# Nanobody substitutions at a loop-rich surface of Electron transfer DM13

The nanobody covered a surface of Electron transfer DM13, from Pseudomonadota, formed mostly by loops bearing phenylalanine, proline and glycine. All structures and binding effects were computed rather than measured, and are at best reasonable guesses.

Target sequence: MLEEKAQSALFTAELTRGLKGSDFLHWGEGTISVSTTEIVHEGKLAPGPDYMVYLTNEFVEDEAEFEVIKDQARLIGPVKTFGGFLLSVPEGVDVNAHTTVVVWCESFGEFITAAKYR

Starting nanobody: QVQLQESGGGLVQAGGSLRLSCTTSGFTSGIYMVSWFRQAPGEEREFVGAILVENGGTDYADSVKGRFTISRDNAKNTFYLQMNSLKTEDTAVYYCAALVPIDEDTMEYKLYWGQGTQVTVSS

Backbone model:
């Protein structure tokens, strides 16, 4: 269950619709929970194709800001559900080395949402 | 069973206009969003624009904003991409795609693709 996994988190953050890059096609709501092994989202995302989750060292709020740092971002995995997700943290990724979860549409090159968790 | 079919592609001179059609069939649950994409040879697929079916809201890639317009004809299950002031860099295969809800509890969606229609803009 997403709730059970969320309760074991090291960090939590809130996705809000008030980001610089948010609009009617690009938004997120709810809680992101980060542990050493999993990233959990409880809430909703604007539905769209080909979403990928990245961790970054800096908070970003729109497409232009993420594109500047995307080469340094660490890929976590794809998102296929928009009413909550659970992703495993890949081996070799240290969640303590990053600050921000970013949801990005890879096919469109579009920023969806982000939250700073530490 | 579900199908998307693009039509209306062809050869057009720079500065010209072309209207693409995306005809949908077999969708028993409602479509959430229809999107247009394009892919030039040797390049990755690029977002062009999208329309939310519920309210008609649209968004466009910066490269086409102001020149392309998405609309629909509910009576015929058809979505249109009107392309004006065409440039040689608009040359690509154009695809429509439909995003459809398939699981209410998880809000899982599936993306269905058309087969594509070629647009060639000559100088």
């Amino acid at each position: 269950m997403l709730e059970e996994k969320a309760q074991s988190a090291l960090f939590t953050a809130e996705l809000t619709r008030g980001l610089k890059g948010s609009d009617f096609l690009h938004w997120g709501e709810g809680t992101i929970s980060v542990s050493t092994t999993e990233i959990v989202h409880e809430g909703k995302l604007a539905p769209g194709p080909d979403y990928m989750v990245y961790l970054t060292n800096e908070f970003v709020e729109d497409e232009a800001e993420f594109e500047v740092i995307k080469d340094q971002a660490r890929l976590i995995g794809p998102v296929k559900t928009f009413g909550g997700f659970l992703l495993s943290v890949p081996e070799g990724v240290d969640v303590n080395a990053h600050t921000t979860v970013v949801v990005w549409c890879e096919s469109f090159g579009e920023f969806i949402t982000a939250a700073k968790y530490r | 069973q579900v199908q998307l079919q693009e039509s209306g592609g062809g050869l057009v001179q720079a500065g010209g206009s072309l209207r693409l059609s995306c005809t949908t069939s077999g969708f028993t649950s409602g479509i959430y969003m229809v999107s247009w994409f394009r892919q030039a040879p040797g390049e990755e697929r690029e977002f062009v624009g999208a329309i939310l079916v519920e309210n008609g809201g649209t968004d466009y890639a910066d490269s086409v904003k102001g020149r392309f317009t998405i609309s629909r004809d509910n009576a015929k299950n058809t979505f249109y991409l009107q392309m004006n002031s065409l440039k040689t860099e608009d040359t690509a295969v154009y695809y429509c795609a439909a995003l459809v809800p398939i699981d209410e509890d998880t809000m899982e969606y599936k993306l269905y693709w058309g087969q594509g229609t070629q647009v060639t803009v000559s100088s």

Numbering is sequential along each chain rather than by an antibody scheme, and residues belong to the binder unless assigned to the target. Each mutant was made from, and compared with, the best design so far, called the template.

## Met107Asp + Leu111Asn

In CDR3, Met107 lay against target Lys44, Phe82 and Gly83, and Leu111 against target Pro49. Replacing both seemed not to matter for predicted binding. Asp107 kept the contacts with target Phe82 and Gly83, including a backbone hydrogen bond, while Asn111 only grazed the proline. The lost packing may have contributed little.

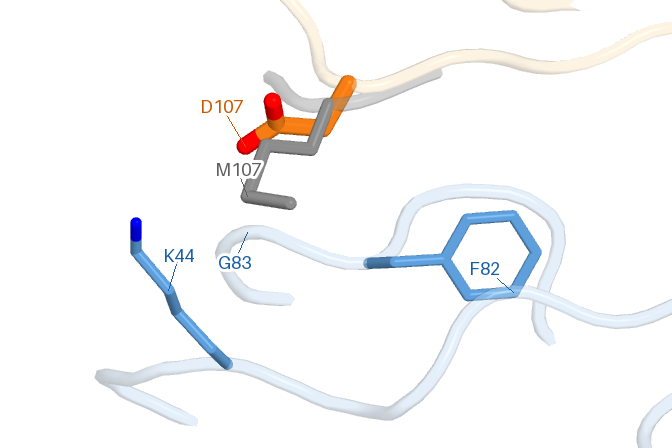
Met107Asp with target Lys44, Phe82 and Gly83, showing the old side chain in gray, the new in orange and target residues in blue. Only one of the repeated predictions is pictured each time, with dashes for its possible hydrogen bonds; the description keeps to bonds found in a majority of the models.

## Met107Asp

Met107, beside target Lys44, Phe82 and Gly83, was replaced alone. Predicted affinity stayed level with the template. Asp107 touched only target Phe82, suggesting that methionine's wider reach was dispensable here.

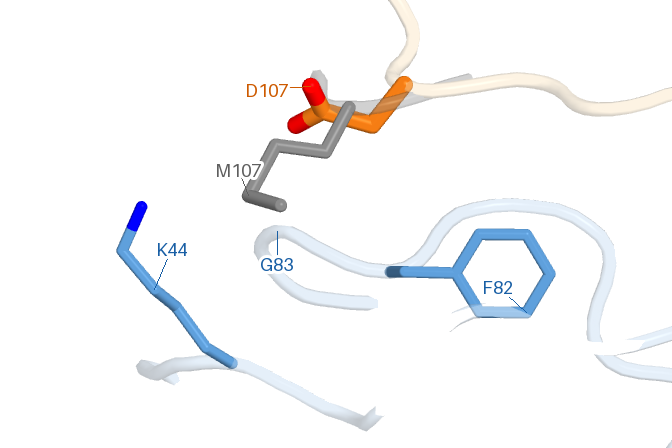
Met107Asp with target Lys44, Phe82 and Gly83.

## Ala50Val

Ala50, in CDR2, only brushed target Leu25. Valine appeared beneficial to modelled binding, and this mutant became the template. Val50 reached target Phe108, its two extra methyl groups probably filling space beside the ring. Phe37 also gained contact with target Ser107, and Asp59 exchanged one acidic target neighbor, Asp23, for another, Glu110.

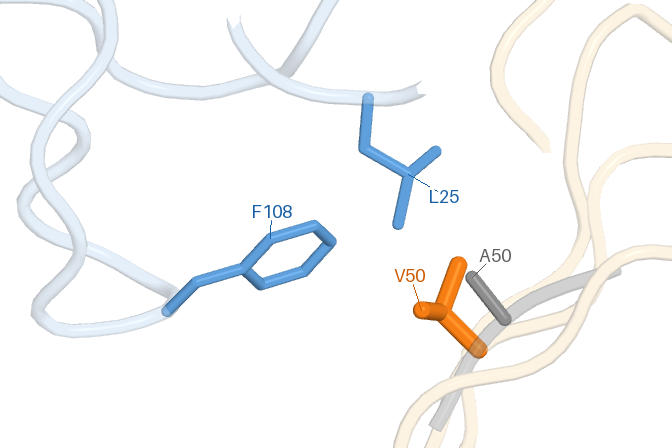
Ala50Val with target Leu25 and Phe108.

## Val50Ala + Met107Gly

Val50 rested on target Phe108, and Met107 on target Lys44, Phe82 and Gly83. With both substituted, the nanobody was predicted to bind worse. Ala50 no longer reached the ring, and Gly107 kept only the backbone hydrogen bond to target Phe82. Either loss of packing could have contributed.

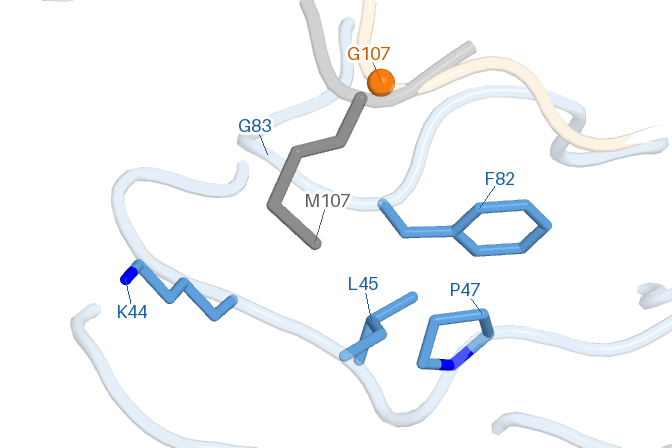
Met107Gly with target Lys44, Phe82, Gly83 and neighboring residues.

## Val50Ala + Asn55Thr

Val50 contacted target Phe108, while Asn55, also in CDR2, skimmed target Phe24. This mutant's computed binding was weaker than the template's. Thr55 made no stable contact, and both position 50 and Met33 lost target Phe108, suggesting a looser hydrophobic cluster.

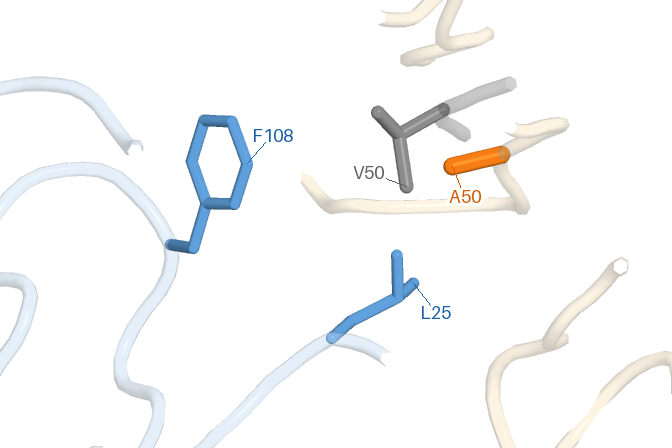
Val50Ala with target Leu25 and Phe108.

## Val50Ala + Leu52Ile

Val50 met target Phe108, and Leu52 covered target Phe24 and Leu25. The substitutions seemed to hurt predicted binding. Ile52 preserved both contacts, whereas Ala50 fell short of target Phe108. Given the earlier gain from Ala50Val alone, removing valine was the likelier cause.

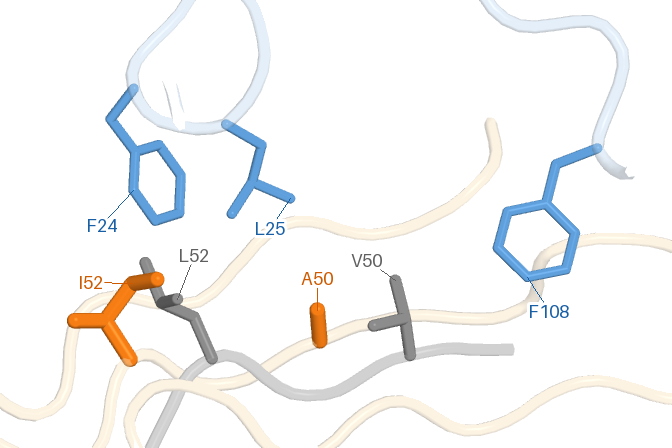
Val50Ala + Leu52Ile with target Phe24, Leu25 and Phe108.

## Tyr109Trp

Tyr109, in CDR3, sat against target Pro47 and Phe82. After substitution, the nanobody showed a loss in predicted affinity. Trp109 retained both partners, but Met107 lost its packing against target Phe82. The larger ring may have crowded the methionine.

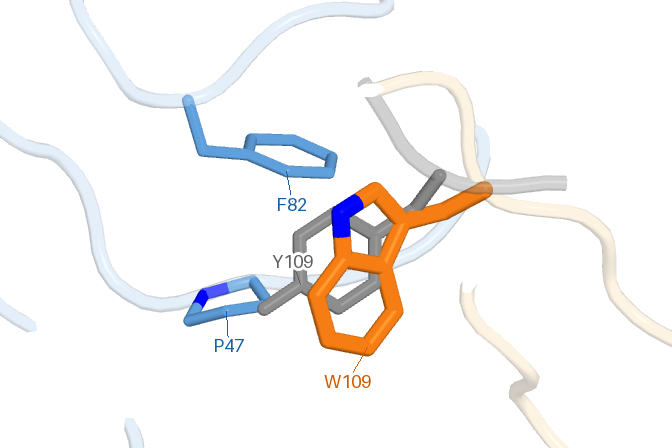
Tyr109Trp with target Pro47 and Phe82.

## Met107Asp + Tyr109Trp

Met107 and Tyr109 shared target Phe82 among their contacts. Replacing them together appeared beneficial to computed binding, and both substitutions entered the template. Asp107 touched target Thr81 and hydrogen-bonded to the backbone of target Phe82 and Gly83, while Trp109 lay against target Pro47 and Phe82.

Neither substitution had helped alone, although Met107Asp had been tested before Val50 was present. They probably cooperated: the short aspartate could leave room for tryptophan while its carboxylate accepted hydrogen bonds from the target's backbone amides.

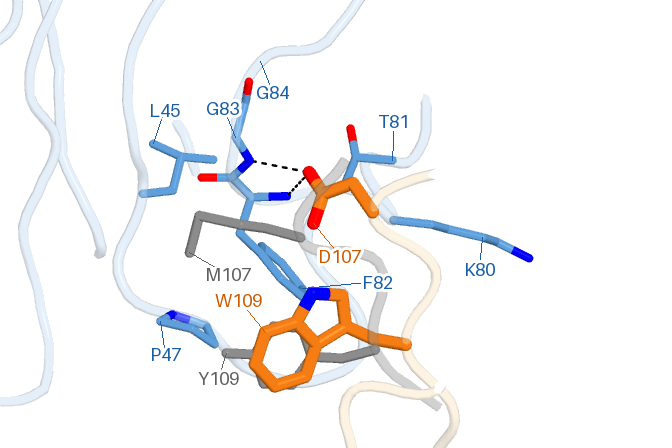
Met107Asp + Tyr109Trp with target residues including Pro47, Thr81, Phe82 and Gly83.

## Met33Ile + Val50Leu

Met33, in CDR1, and Val50 both bordered target Phe108. With these substitutions, the nanobody was expected to bind far worse. It could not be placed reliably, so its contacts were unknown. Altered branching or added bulk may have spoiled a close fit around the ring.

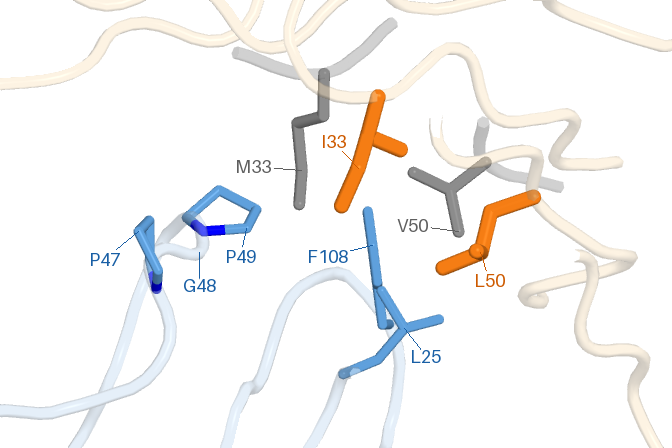
Met33Ile + Val50Leu with target Leu25, Pro47, Gly48, Pro49 and Phe108.

## Val50Ala + Asp107Met

Val50 touched target Phe108, and Asp107 bonded to the backbone of target Phe82 and Gly83. Modelled binding of this double reversion was far weaker than the template's, with no dependable pose. It probably combined two earlier liabilities, alanine at position 50 and methionine alongside Trp109.

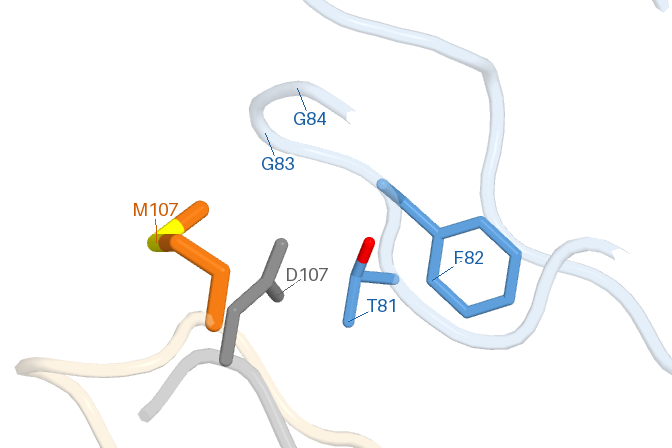
Asp107Met with target Thr81, Phe82, Gly83 and Gly84.

## Thr58Leu

Thr58, in CDR2, made only glancing contact with target Phe24. Leucine seemed to make little difference to predicted binding. Its contact was equally marginal, so the added hydrophobic surface probably went unused.

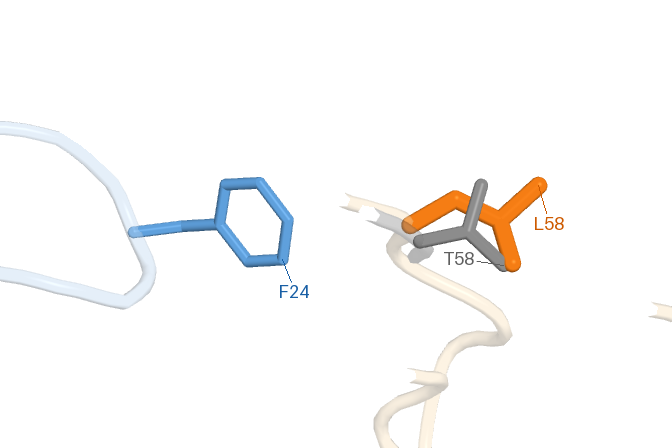
Thr58Leu with target Phe24.

## Gly57Val + Asp103Asn

Gly57, in CDR2, scarcely reached target Phe24, and Asp103, in CDR3, had no consistent target partner. The mutant gained predicted affinity and became the template. Val57 settled against target Phe24 and Asp107 gained packing against target Phe82, while Asn103 remained unengaged. Valine's nonpolar contact was a plausible cause, but its effect was not separated from the removal of charge at position 103.

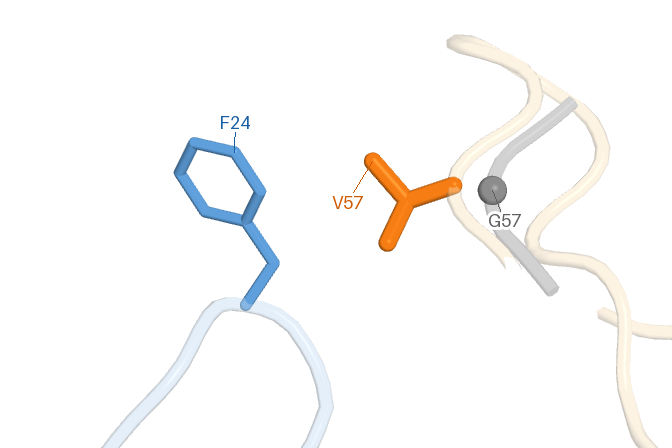
Gly57Val with target Phe24.

## Ser35Thr + Leu99Ile

Ser35, in CDR1, adjoined target Phe108, and Leu99, in CDR3, covered target Pro47 and Gly48. The pair of substitutions appeared highly detrimental to computed binding. No reliable complex emerged to explain this. Both introduced branching next to the backbone, which tightly packed sites may not accommodate.

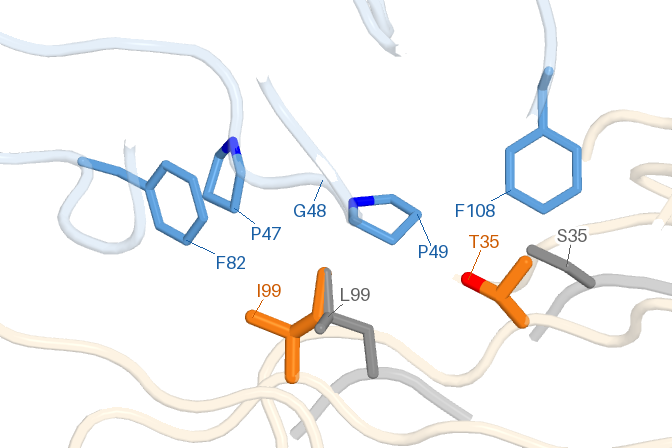
Ser35Thr + Leu99Ile with target Pro47, Gly48, Pro49, Phe82 and Phe108.

## Val50Thr + Trp109Gln

Val50 engaged target Phe108, and Trp109 engaged target Pro47 and Phe82. With both replaced, the nanobody was predicted to bind far worse, and its placement was uncertain. Polar groups probably suited these nonpolar partners poorly, though neither substitution was tested alone.

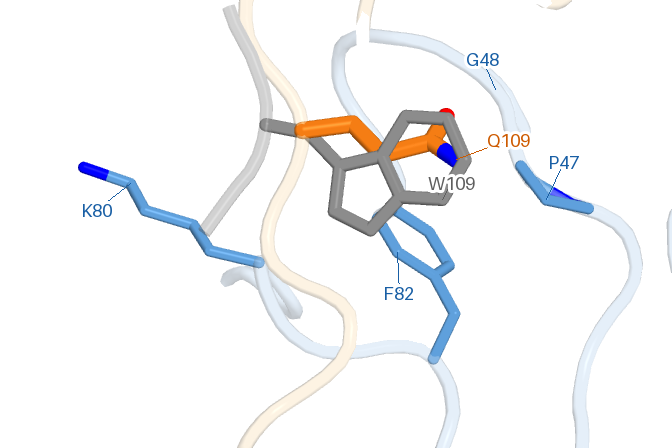
Trp109Gln with target Pro47, Gly48, Lys80 and Phe82.

## Thr58Arg + Trp109Leu

In this template Thr58 lightly touched target Leu25, while Trp109 spanned target Pro47 and Phe82. The mutant's modelled binding was far weaker, with no trustworthy pose. Because position 58 had tolerated leucine, losing the aromatic ring at 109 seemed the likelier cause, although arginine's charge and bulk could also have mattered.

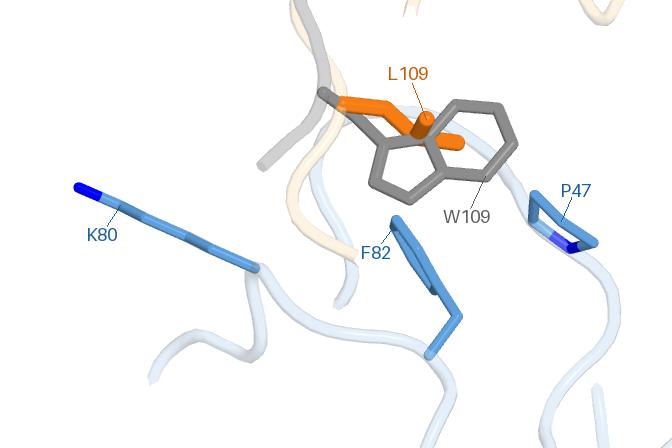
Trp109Leu with target Pro47, Lys80 and Phe82.

## Ala50Val + Gly57Val + Asp103Asn + Met107Asp + Tyr109Trp

The best design carried these five substitutions and was predicted to bind far better than the starting nanobody. Its interface was modelled with moderate confidence.

Final nanobody: QVQLQESGGGLVQAGGSLRLSCTTSGFTSGIYMVSWFRQAPGEEREFVGVILVENGVTDYADSVKGRFTISRDNAKNTFYLQMNSLKTEDTAVYYCAALVPINEDTDEWKLYWGQGTQVTVSS

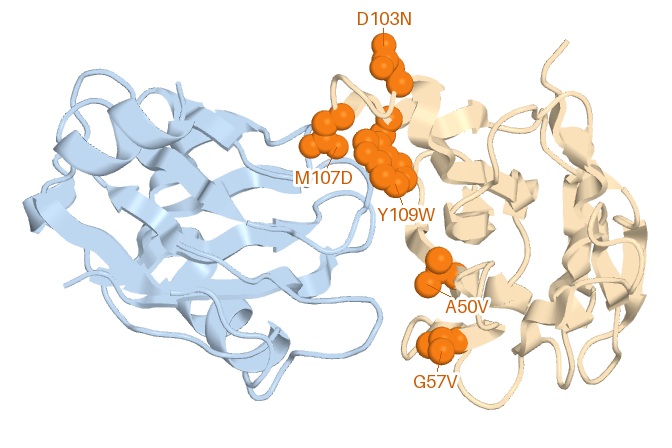
The final complex, with the target in pale blue, the binder in pale orange and side chains differing from the start as orange spheres.

The predictions favored close, largely nonpolar packing around three target phenylalanines. Target Phe108 was surrounded by Met33, Ser35, Val50 and the framework residues Phe37 and Phe47, with valine preferred to alanine at position 50. Target Phe24 and neighboring Leu25 were met by aliphatic Val57 and Leu52. Target Phe82 was best served by tryptophan at 109 paired with a short hydrogen-bond acceptor, aspartate, at 107. Tyr32, Leu99 and Leu111 covered the target loop from Pro47 to Pro49.

The predictions disfavored Trp109 alongside Met107. They also argued, on evidence from double mutants only, against nonaromatic residues at 109, larger or polar residues at 50, and branching near the backbone at 33, 35 and 99.